# Mutating a nanobody against a bacterial ATP synthase delta/epsilon domain protein

The target is the ATP synthase F1 complex delta/epsilon subunit N-terminal domain-containing protein from a Candidatus Saccharibacteria bacterium.

Target sequence: MASRQDASTGEIVADKEEKTIPEGLIFCKVYSPYKTYFEGNVKSISAENDTGVFDILAKHHNFLTLLIPCQLVIRGIENAPEDREEVIKISRAIMQVRPNDVYVFLDI

Starting binder, a nanobody (VHH) numbered sequentially along the chain: QVQLQESGGGLVQPGGSLRLSCAASGSISSFLFMGWYRQPPGKQREWVATILSTGETHYADSVKGRFAISRDNAKNTVYLQMNDLKPEDTAVYYCNALKDDVKSWGQGTQVTVSS

In silico complex, binder last:
């Protein structure tokens, strides 16, 4: 009686574990010590600091800024309708921008 | 979690100056920000100033031009230089900091501006 020990090779499976940001999108996370308000790939995020309203898109220069009370407007959310916007009313926050991601820490 | 301790508060006449210190129990060079808040008598805590890890400083409108936030990484300390003090600056002053997604607060130091 032979035991059978085979490696299964019957299926071709796309590698879905690759973590790349789709062209033209930027990873965005908006969170506080207590919860995450938004997390995902997006086309843009609009915010306001002491110099005025601005937009962040993919491949933006690195910078760190203090946000004043404003509405964060997140547009072009991956896998959502084109007209879907996420609006988050914030008080003071820290926004950290890198070429492929943006992090907004609330409740400062 | 970082421990923060404020000092330097006291009684001062209008037009006077004080320097507050906030000493941290660990290295402050990696903090995303440190800042100062105050709580006037009978009022909610309000933001005063923030210094970012980049060295950029930001101030509430009510203190611009009179207060200066700074840091000394070698002493793990953040300062608030308060000049031209006014009675409305009377409050308990608190420092805070953010490191590794953990926000810490100090115990507060009383500043009283009175003739």
């Amino acid at each position: 009686m032979a035991s059978r020990q085979d490696a299964s090779t019957g299926e071709i499976v796309a590698d879905k574990e690759e973590k790349t940001i789709p062209e033209g999108l930027i990873f965005c996370k908006v969170y506080s010590p207590y919860k995450t308000y938004f997390e995902g790939n997006v086309k843009s995020i609009s915010a306001e600091n002491d110099t005025g309203v601005f937009d962040i898109l993919a491949k933006h220069h690195n910078f760190l800024t203090l946000l004043i009370p404003c509405q964060l407007v997140i547009r072009g959310i991956e896998n959502a309708p084109e007209d879907r916007e996420e609006v988050i009313k914030i008080s003071r926050a820290i926004m950290q921008v890198r070429p492929n991601d943006v992090y907004v820490f609330l409740d400062i | 979690q970082v421990q923060l301790q404020e000092s330097g508060g006291g009684l001062v006449q209008p037009g006077g100056s004080l320097r507050l210190s906030c000493a941290a129990s660990g290295s402050i060079s990696s903090f995303l920000f440190m800042g100062w808040y105050r709580q006037p008598p009978g009022k909610q805590r309000e933001w005063v100033a923030t210094i970012l890890s980049t060295g950029e400083t930001h101030y509430a409108d009510s203190v611009k031009g009179r207060f200066a936030i700074s840091r000394d990484n070698a002493k793990n300390t953040v300062y608030l230089q308060m000049n031209d003090l006014k009675p409305e600056d009377t409050a308990v002053y608190y420092c805070n900091a953010l490191k590794d997604d953990v926000k810490s607060w100090g115990q507060g130091t009383q500043v009283t501006v009175s003739s």

The structures and binding outcomes described here were all computed from predicted complexes; none has been measured.

Candidate 1 changed Leu52 to Trp, in the nanobody's CDR2. It underperformed the starting design in silico by a wide margin, so the start remained the incumbent. In the starting model, Leu52 rests against Leu64 and Thr65 of the target, a compact aliphatic side chain on a mostly greasy patch. With Trp, the model gave no placement reliable enough to read contacts from. Trp is much larger than Leu, and the likeliest explanation is that this spot has little room for the extra bulk.

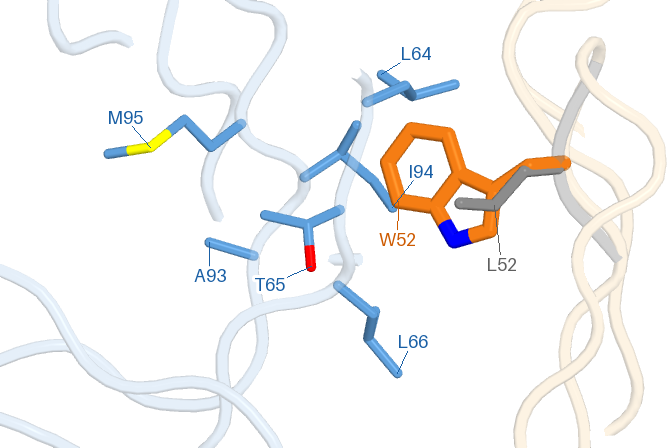
Binder Leu52 (gray) and its replacement Trp (orange), with the variant laid onto the earlier design's pose, near target residues (blue) Leu64, Thr65, Leu66, Ala93, Ile94 and Met95. These views use one predicted model apiece and draw its polar contacts as dashes; the text follows the consensus of the predictions, so the two can differ.

Candidate 2 changed His58 to Arg, near the end of CDR2. The calculation disfavored it, and the incumbent stayed in place. His58 sits against the target's Leu66, a purely hydrophobic partner. The Arg version had no dependable predicted pose, so its new contacts are unknown. Arg is longer and carries a full positive charge, which a leucine cannot repay, and that may be why the exchange did not pay off.

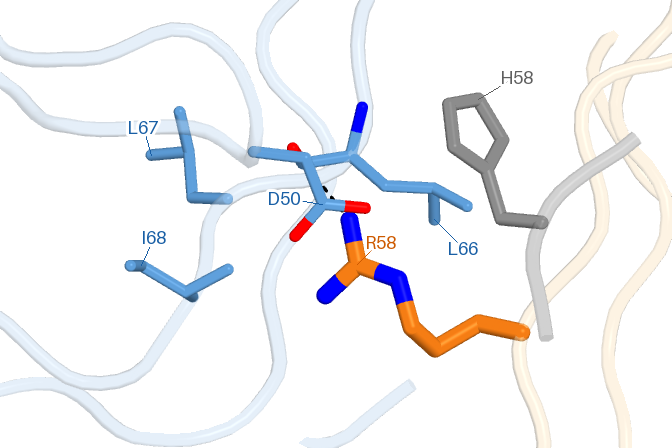
His58 to Arg on the binder, with target residues Asp50, Leu66, Leu67 and Ile68.

Candidate 3 changed Ser53 to Phe, right beside Leu52 in CDR2. This one also underperformed in silico, by a plain margin, and was not carried forward. Ser53 makes only a light contact with the target's Leu64. A large aromatic ring might have been expected to gain from a hydrophobic neighbor, but the model could not place the variant with confidence. One reading is that the small serine fits where a bulky ring does not.

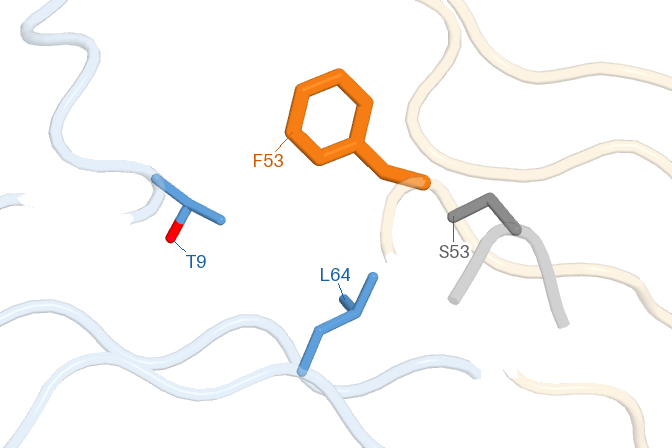
Ser53 to Phe on the binder, with target residues Thr9 and Leu64.

Candidate 4 returned to position 52, this time with Leu52 to Asn. It was strongly disfavored by the calculation, leaving the starting design as the incumbent. Asn is close to Leu in size but polar, so the mutation swaps a greasy side chain for an amide where Leu64 and Thr65 of the target had been covered. No trustworthy pose emerged for the variant. The loss of hydrophobic character is the probable cause.

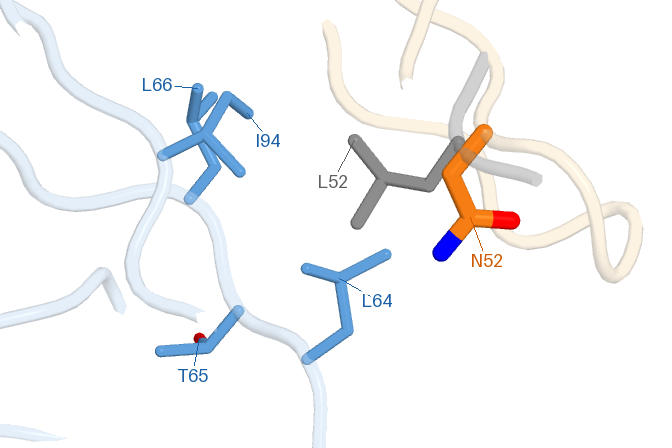
Leu52 to Asn on the binder, laid onto the earlier design's pose, with target residues Leu64, Thr65, Leu66 and Ile94.

Candidate 5 changed Thr54 to Trp, also in CDR2. It fell far behind the incumbent in the computed ranking and was dropped. Thr54 brushes against the target's Leu64 without making much of a contact. Trp offers far more hydrophobic surface, yet the prediction did not settle on a clear position for it. Its size, next to a loop already close to the target, is the simplest suspect.

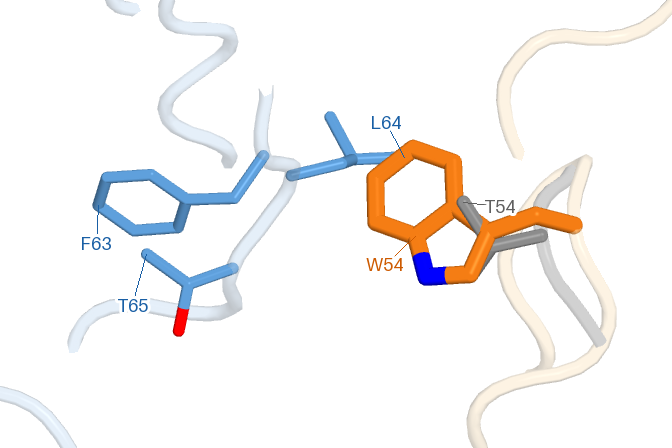
Thr54 to Trp on the binder, laid onto the earlier design's pose, with target residues Phe63, Leu64 and Thr65.

Candidate 6 tried Leu52 to Phe. In silico it underperformed heavily, and the incumbent was unchanged. Phe keeps the hydrophobic character of Leu but is bulkier and flat. The leucine's contacts with Leu64 and Thr65 of the target could not be confirmed for the new ring, because the modelled pose was unreliable. Being greasy was evidently not enough here, which suggests that size matters as well.

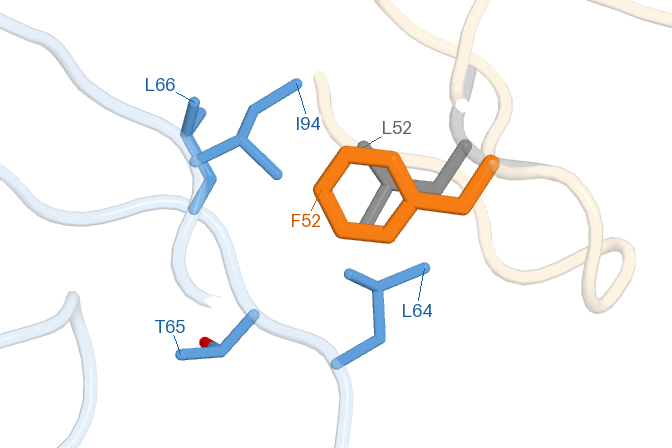
Leu52 to Phe on the binder, with target residues Leu64, Thr65, Leu66 and Ile94.

Candidate 7 changed Leu32 to Asp, in CDR1. The calculation disfavored it by a large margin, so the starting design was kept. Leu32 lies against the target's Leu64 and Ile94, two aliphatic side chains. Asp is shorter and negatively charged, and the variant had no well-defined predicted pose. Burying a charge against hydrophobic residues, with nothing evident to balance it, would be expected to cost binding.

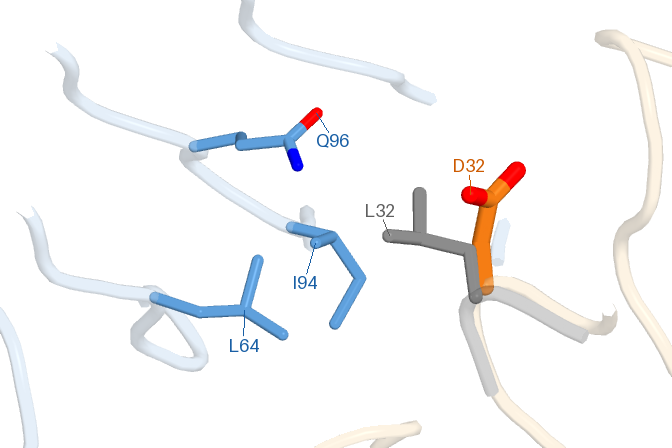
Leu32 to Asp on the binder, laid onto the earlier design's pose, with target residues Leu64, Ile94 and Gln96.

Candidate 8 changed Lys103 to Leu, in CDR3. It outperformed the starting design by a wide margin in silico and became the new incumbent. The lysine side chain had formed a hydrogen bond with the backbone of the target's Asp107. Leu gives that up and makes only a slight contact with the target's Phe105. A hydrophobic side chain does suit an aromatic neighbor better than a charged one, but so light a contact does not fully account for so large a predicted gain.

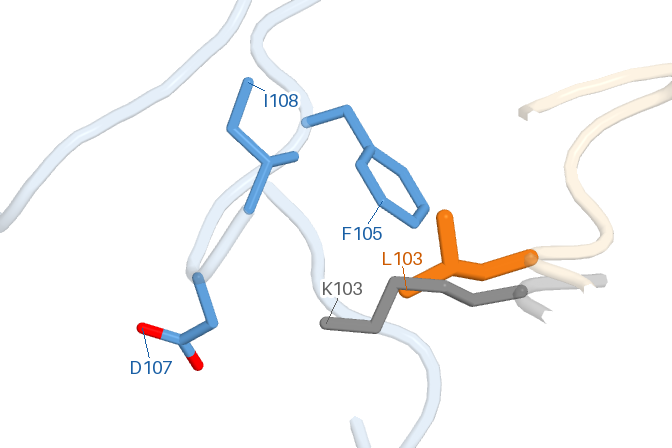
Lys103 to Leu on the binder, with target residues Phe105, Asp107 and Ile108.

Candidate 9, built on the Leu103 design, changed Ser53 to His. It was ranked far below the incumbent and was not kept. Unlike the Phe tried at this position, His had a readable pose, and it touched the target's Leu64 just as lightly as the serine had. The listed contacts therefore do not explain the drop. Both replacements are much larger than serine, so bulk remains a possible factor.

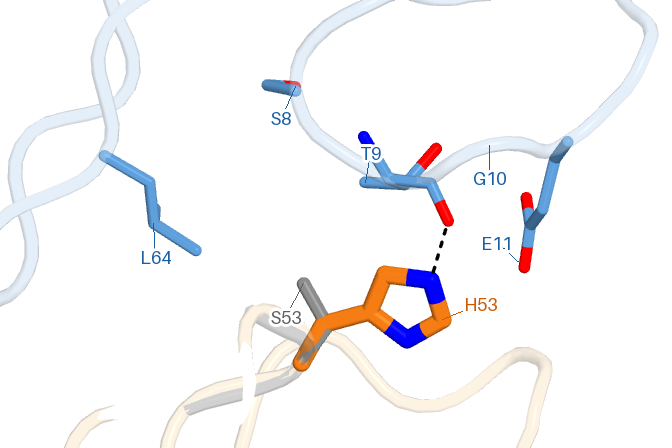
Ser53 to His on the binder, with the old binder laid onto the new pose, and target residues Ser8, Thr9, Gly10, Glu11 and Leu64.

Candidate 10 changed Phe33 to Asn, in CDR1. The mutation was heavily disfavored by the calculation, and the Leu103 design stayed in front. Phe33 rests on Ile94 and Ile108 of the target, so its ring covers two aliphatic side chains. Asn is smaller and polar, and the model found no firm position for the variant. Losing the hydrophobic ring probably explains the result.

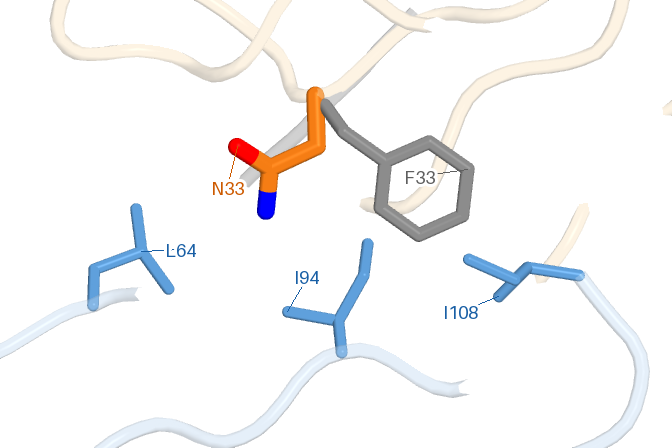
Phe33 to Asn on the binder, with target residues Leu64, Ile94 and Ile108.

Candidate 11 made a gentler exchange at position 32, Leu32 to Met. It still underperformed in silico, by a plain margin, and the incumbent held. Met kept all of the leucine's contacts, with Leu64, Ile94 and Gln96 of the target. What changed lay elsewhere: Thr54 no longer rested on Leu64, and Asp101 lost its close contact with the target's Tyr31. Those losses may account for the lower rank, though why this mutation should cause them is unclear.

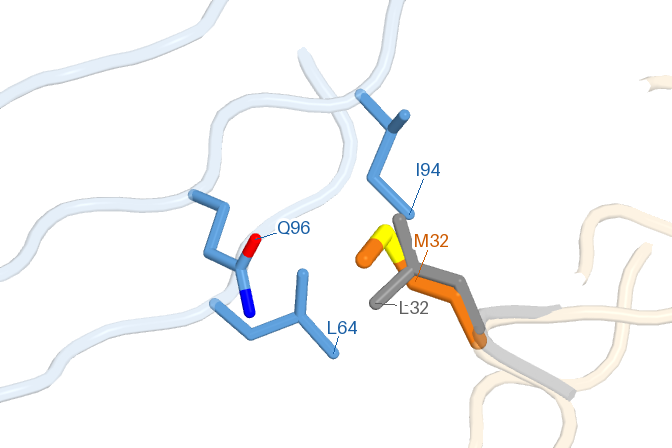
Leu32 to Met on the binder, with target residues Leu64, Ile94 and Gln96.

Candidate 12 repeated Thr54 to Trp, now with Leu103 in place. Again the computed rank was far lower, and the incumbent carried on. In this background Thr54 makes a fuller contact with the target's Leu64 than it did in the starting design. Trp once more lacked a dependable pose. The changed CDR3 did not rescue the mutation, which fits the idea that the side chain is simply too large for this position.

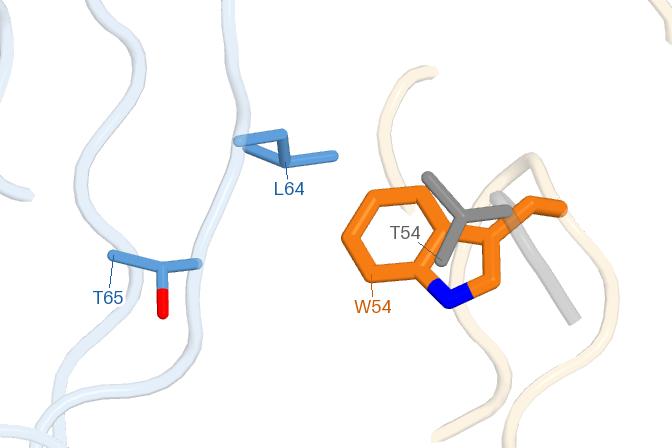
Thr54 to Trp on the binder in the Leu103 background, with target residues Leu64 and Thr65.

Candidate 13 changed Leu98 to Phe, in CDR3. It outperformed the incumbent in silico, by a plain margin, and took its place. Both side chains lie against the target's Phe105, but Phe brings a larger, aromatic surface to an aromatic partner, which may be the source of the gain. There was a price: Leu32 lost its contact with Ile94, and Asp101 no longer pressed against Tyr31.

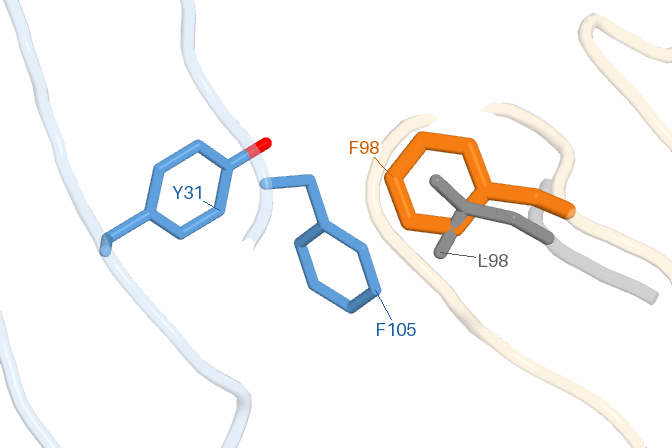
Leu98 to Phe on the binder, with target residues Tyr31 and Phe105.

Candidate 14 changed Phe31 to Met, in CDR1. The calculation scored it level with the incumbent, so the design with Phe98 and Leu103 was retained. Neither side chain makes a steady contact with the target. A neutral result is what one would expect from a position that does not take part in the modelled interface.

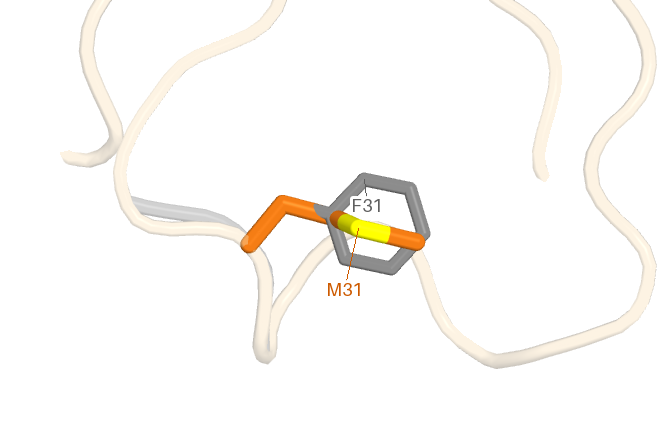
Phe31 to Met on the binder, with no target residue close enough to be drawn.

Candidate 15 tested Leu52 to Trp again, now alongside Phe98 and Leu103. It was strongly disfavored, as it had been in the starting design, and was not adopted. The incumbent's Leu52 still covers Leu64 and Thr65 of the target, and the Trp variant still had no reliable placement. Excess size remains the most economical explanation, and the two CDR3 changes did nothing to ease it.

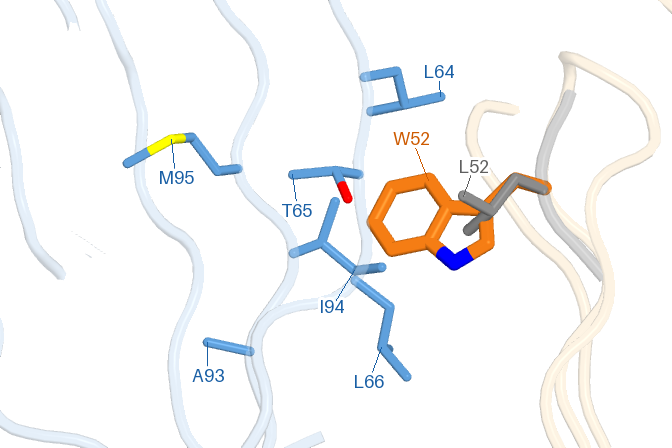
Leu52 to Trp on the binder in the Phe98 and Leu103 background, laid onto the earlier design's pose, with target residues Leu64, Thr65, Leu66, Ala93, Ile94 and Met95.

Candidate 16 changed Phe98 to Trp. It underperformed the incumbent by a wide margin in silico, so Phe98 stayed. Trp kept the contact with the target's Phe105, but the surroundings shifted: Leu32 now reached Phe105, while Phe33 lost its own contact with that residue. Trp is aromatic too, so the extra bulk, and the rearrangement that came with it, is the more plausible problem.

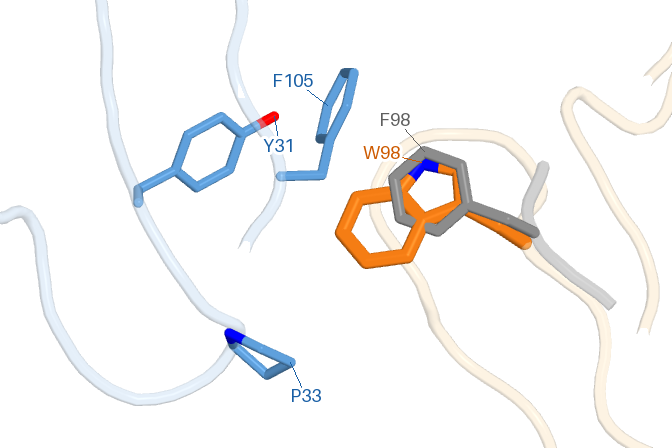
Phe98 to Trp on the binder, with target residues Tyr31, Pro33 and Phe105.

Candidate 17 changed Phe33 to Leu. The calculation disfavored it strongly, and the incumbent was kept. Phe33 had been touching Ile94, Phe105 and Ile108 of the target; Leu held on to Ile94 alone. Leu52 picked up a contact with Ile94, which did not make up the difference. Leu is hydrophobic but smaller and not aromatic, so it probably covers too little of this surface.

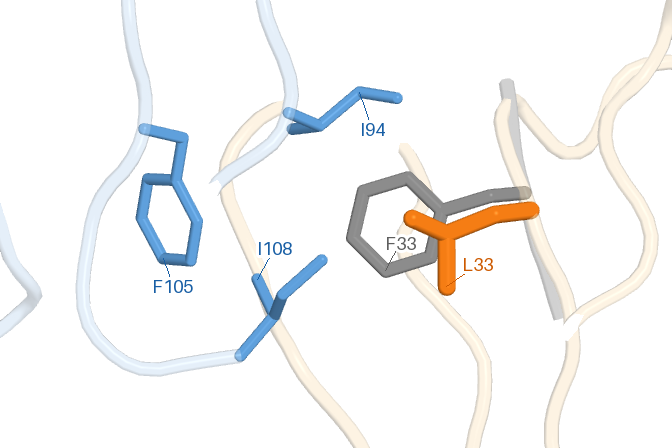
Phe33 to Leu on the binder, with target residues Ile94, Phe105 and Ile108.

The best design overall is therefore the starting nanobody with two mutations, Lys103 to Leu and Leu98 to Phe. It ranked far better than the start, although its predicted interface is only moderately confident.

Final binder sequence: QVQLQESGGGLVQPGGSLRLSCAASGSISSFLFMGWYRQPPGKQREWVATILSTGETHYADSVKGRFAISRDNAKNTVYLQMNDLKPEDTAVYYCNAFKDDVLSWGQGTQVTVSS

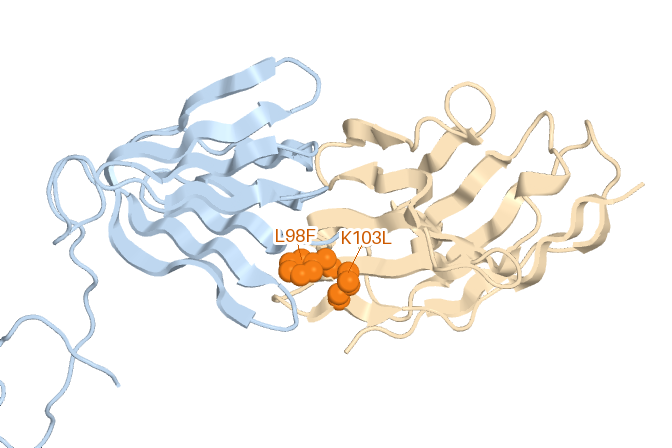
The whole final complex, with the target in pale blue, the binder in pale orange, and the changed side chains Phe98 and Leu103 as orange spheres.

What this target seems to want is a closely fitted hydrophobic surface. In CDR1, the predictions favor Phe at 33, where it covers Ile94, Phe105 and Ile108; neither a polar nor a smaller aliphatic replacement held up. They favor Leu at 32, against Leu64 and Gln96, with a charge costing far more than a switch to Met. Position 31 looks free to vary, at least between Phe and Met.

In CDR2, the predictions favor restraint. Leu52 did better than larger aromatics and a polar side chain of similar size, which points to a compact, greasy residue facing Leu64 and Thr65. Small side chains were preferred at 53 and 54, where every replacement tried was bulky. His58 was preferred to Arg against Leu66.

In CDR3, Phe105 is the center of attention. Phe at 98 was predicted to be better than Leu or Trp, so an aromatic ring helps only up to a certain size. Leu at 103 was strongly preferred to Lys, though the contacts leave part of that gain unexplained. Asp101, hydrogen bonded to Tyr31, and the framework residues Tyr37, on Ile108, and Trp47, on Leu66 and Arg92, also contribute to the modelled interface, but they were never varied, so their importance is untested. The mutations to avoid, on this evidence, are oversized aromatics in CDR2 and polar or charged side chains facing Leu64, Ile94 and their hydrophobic neighbors.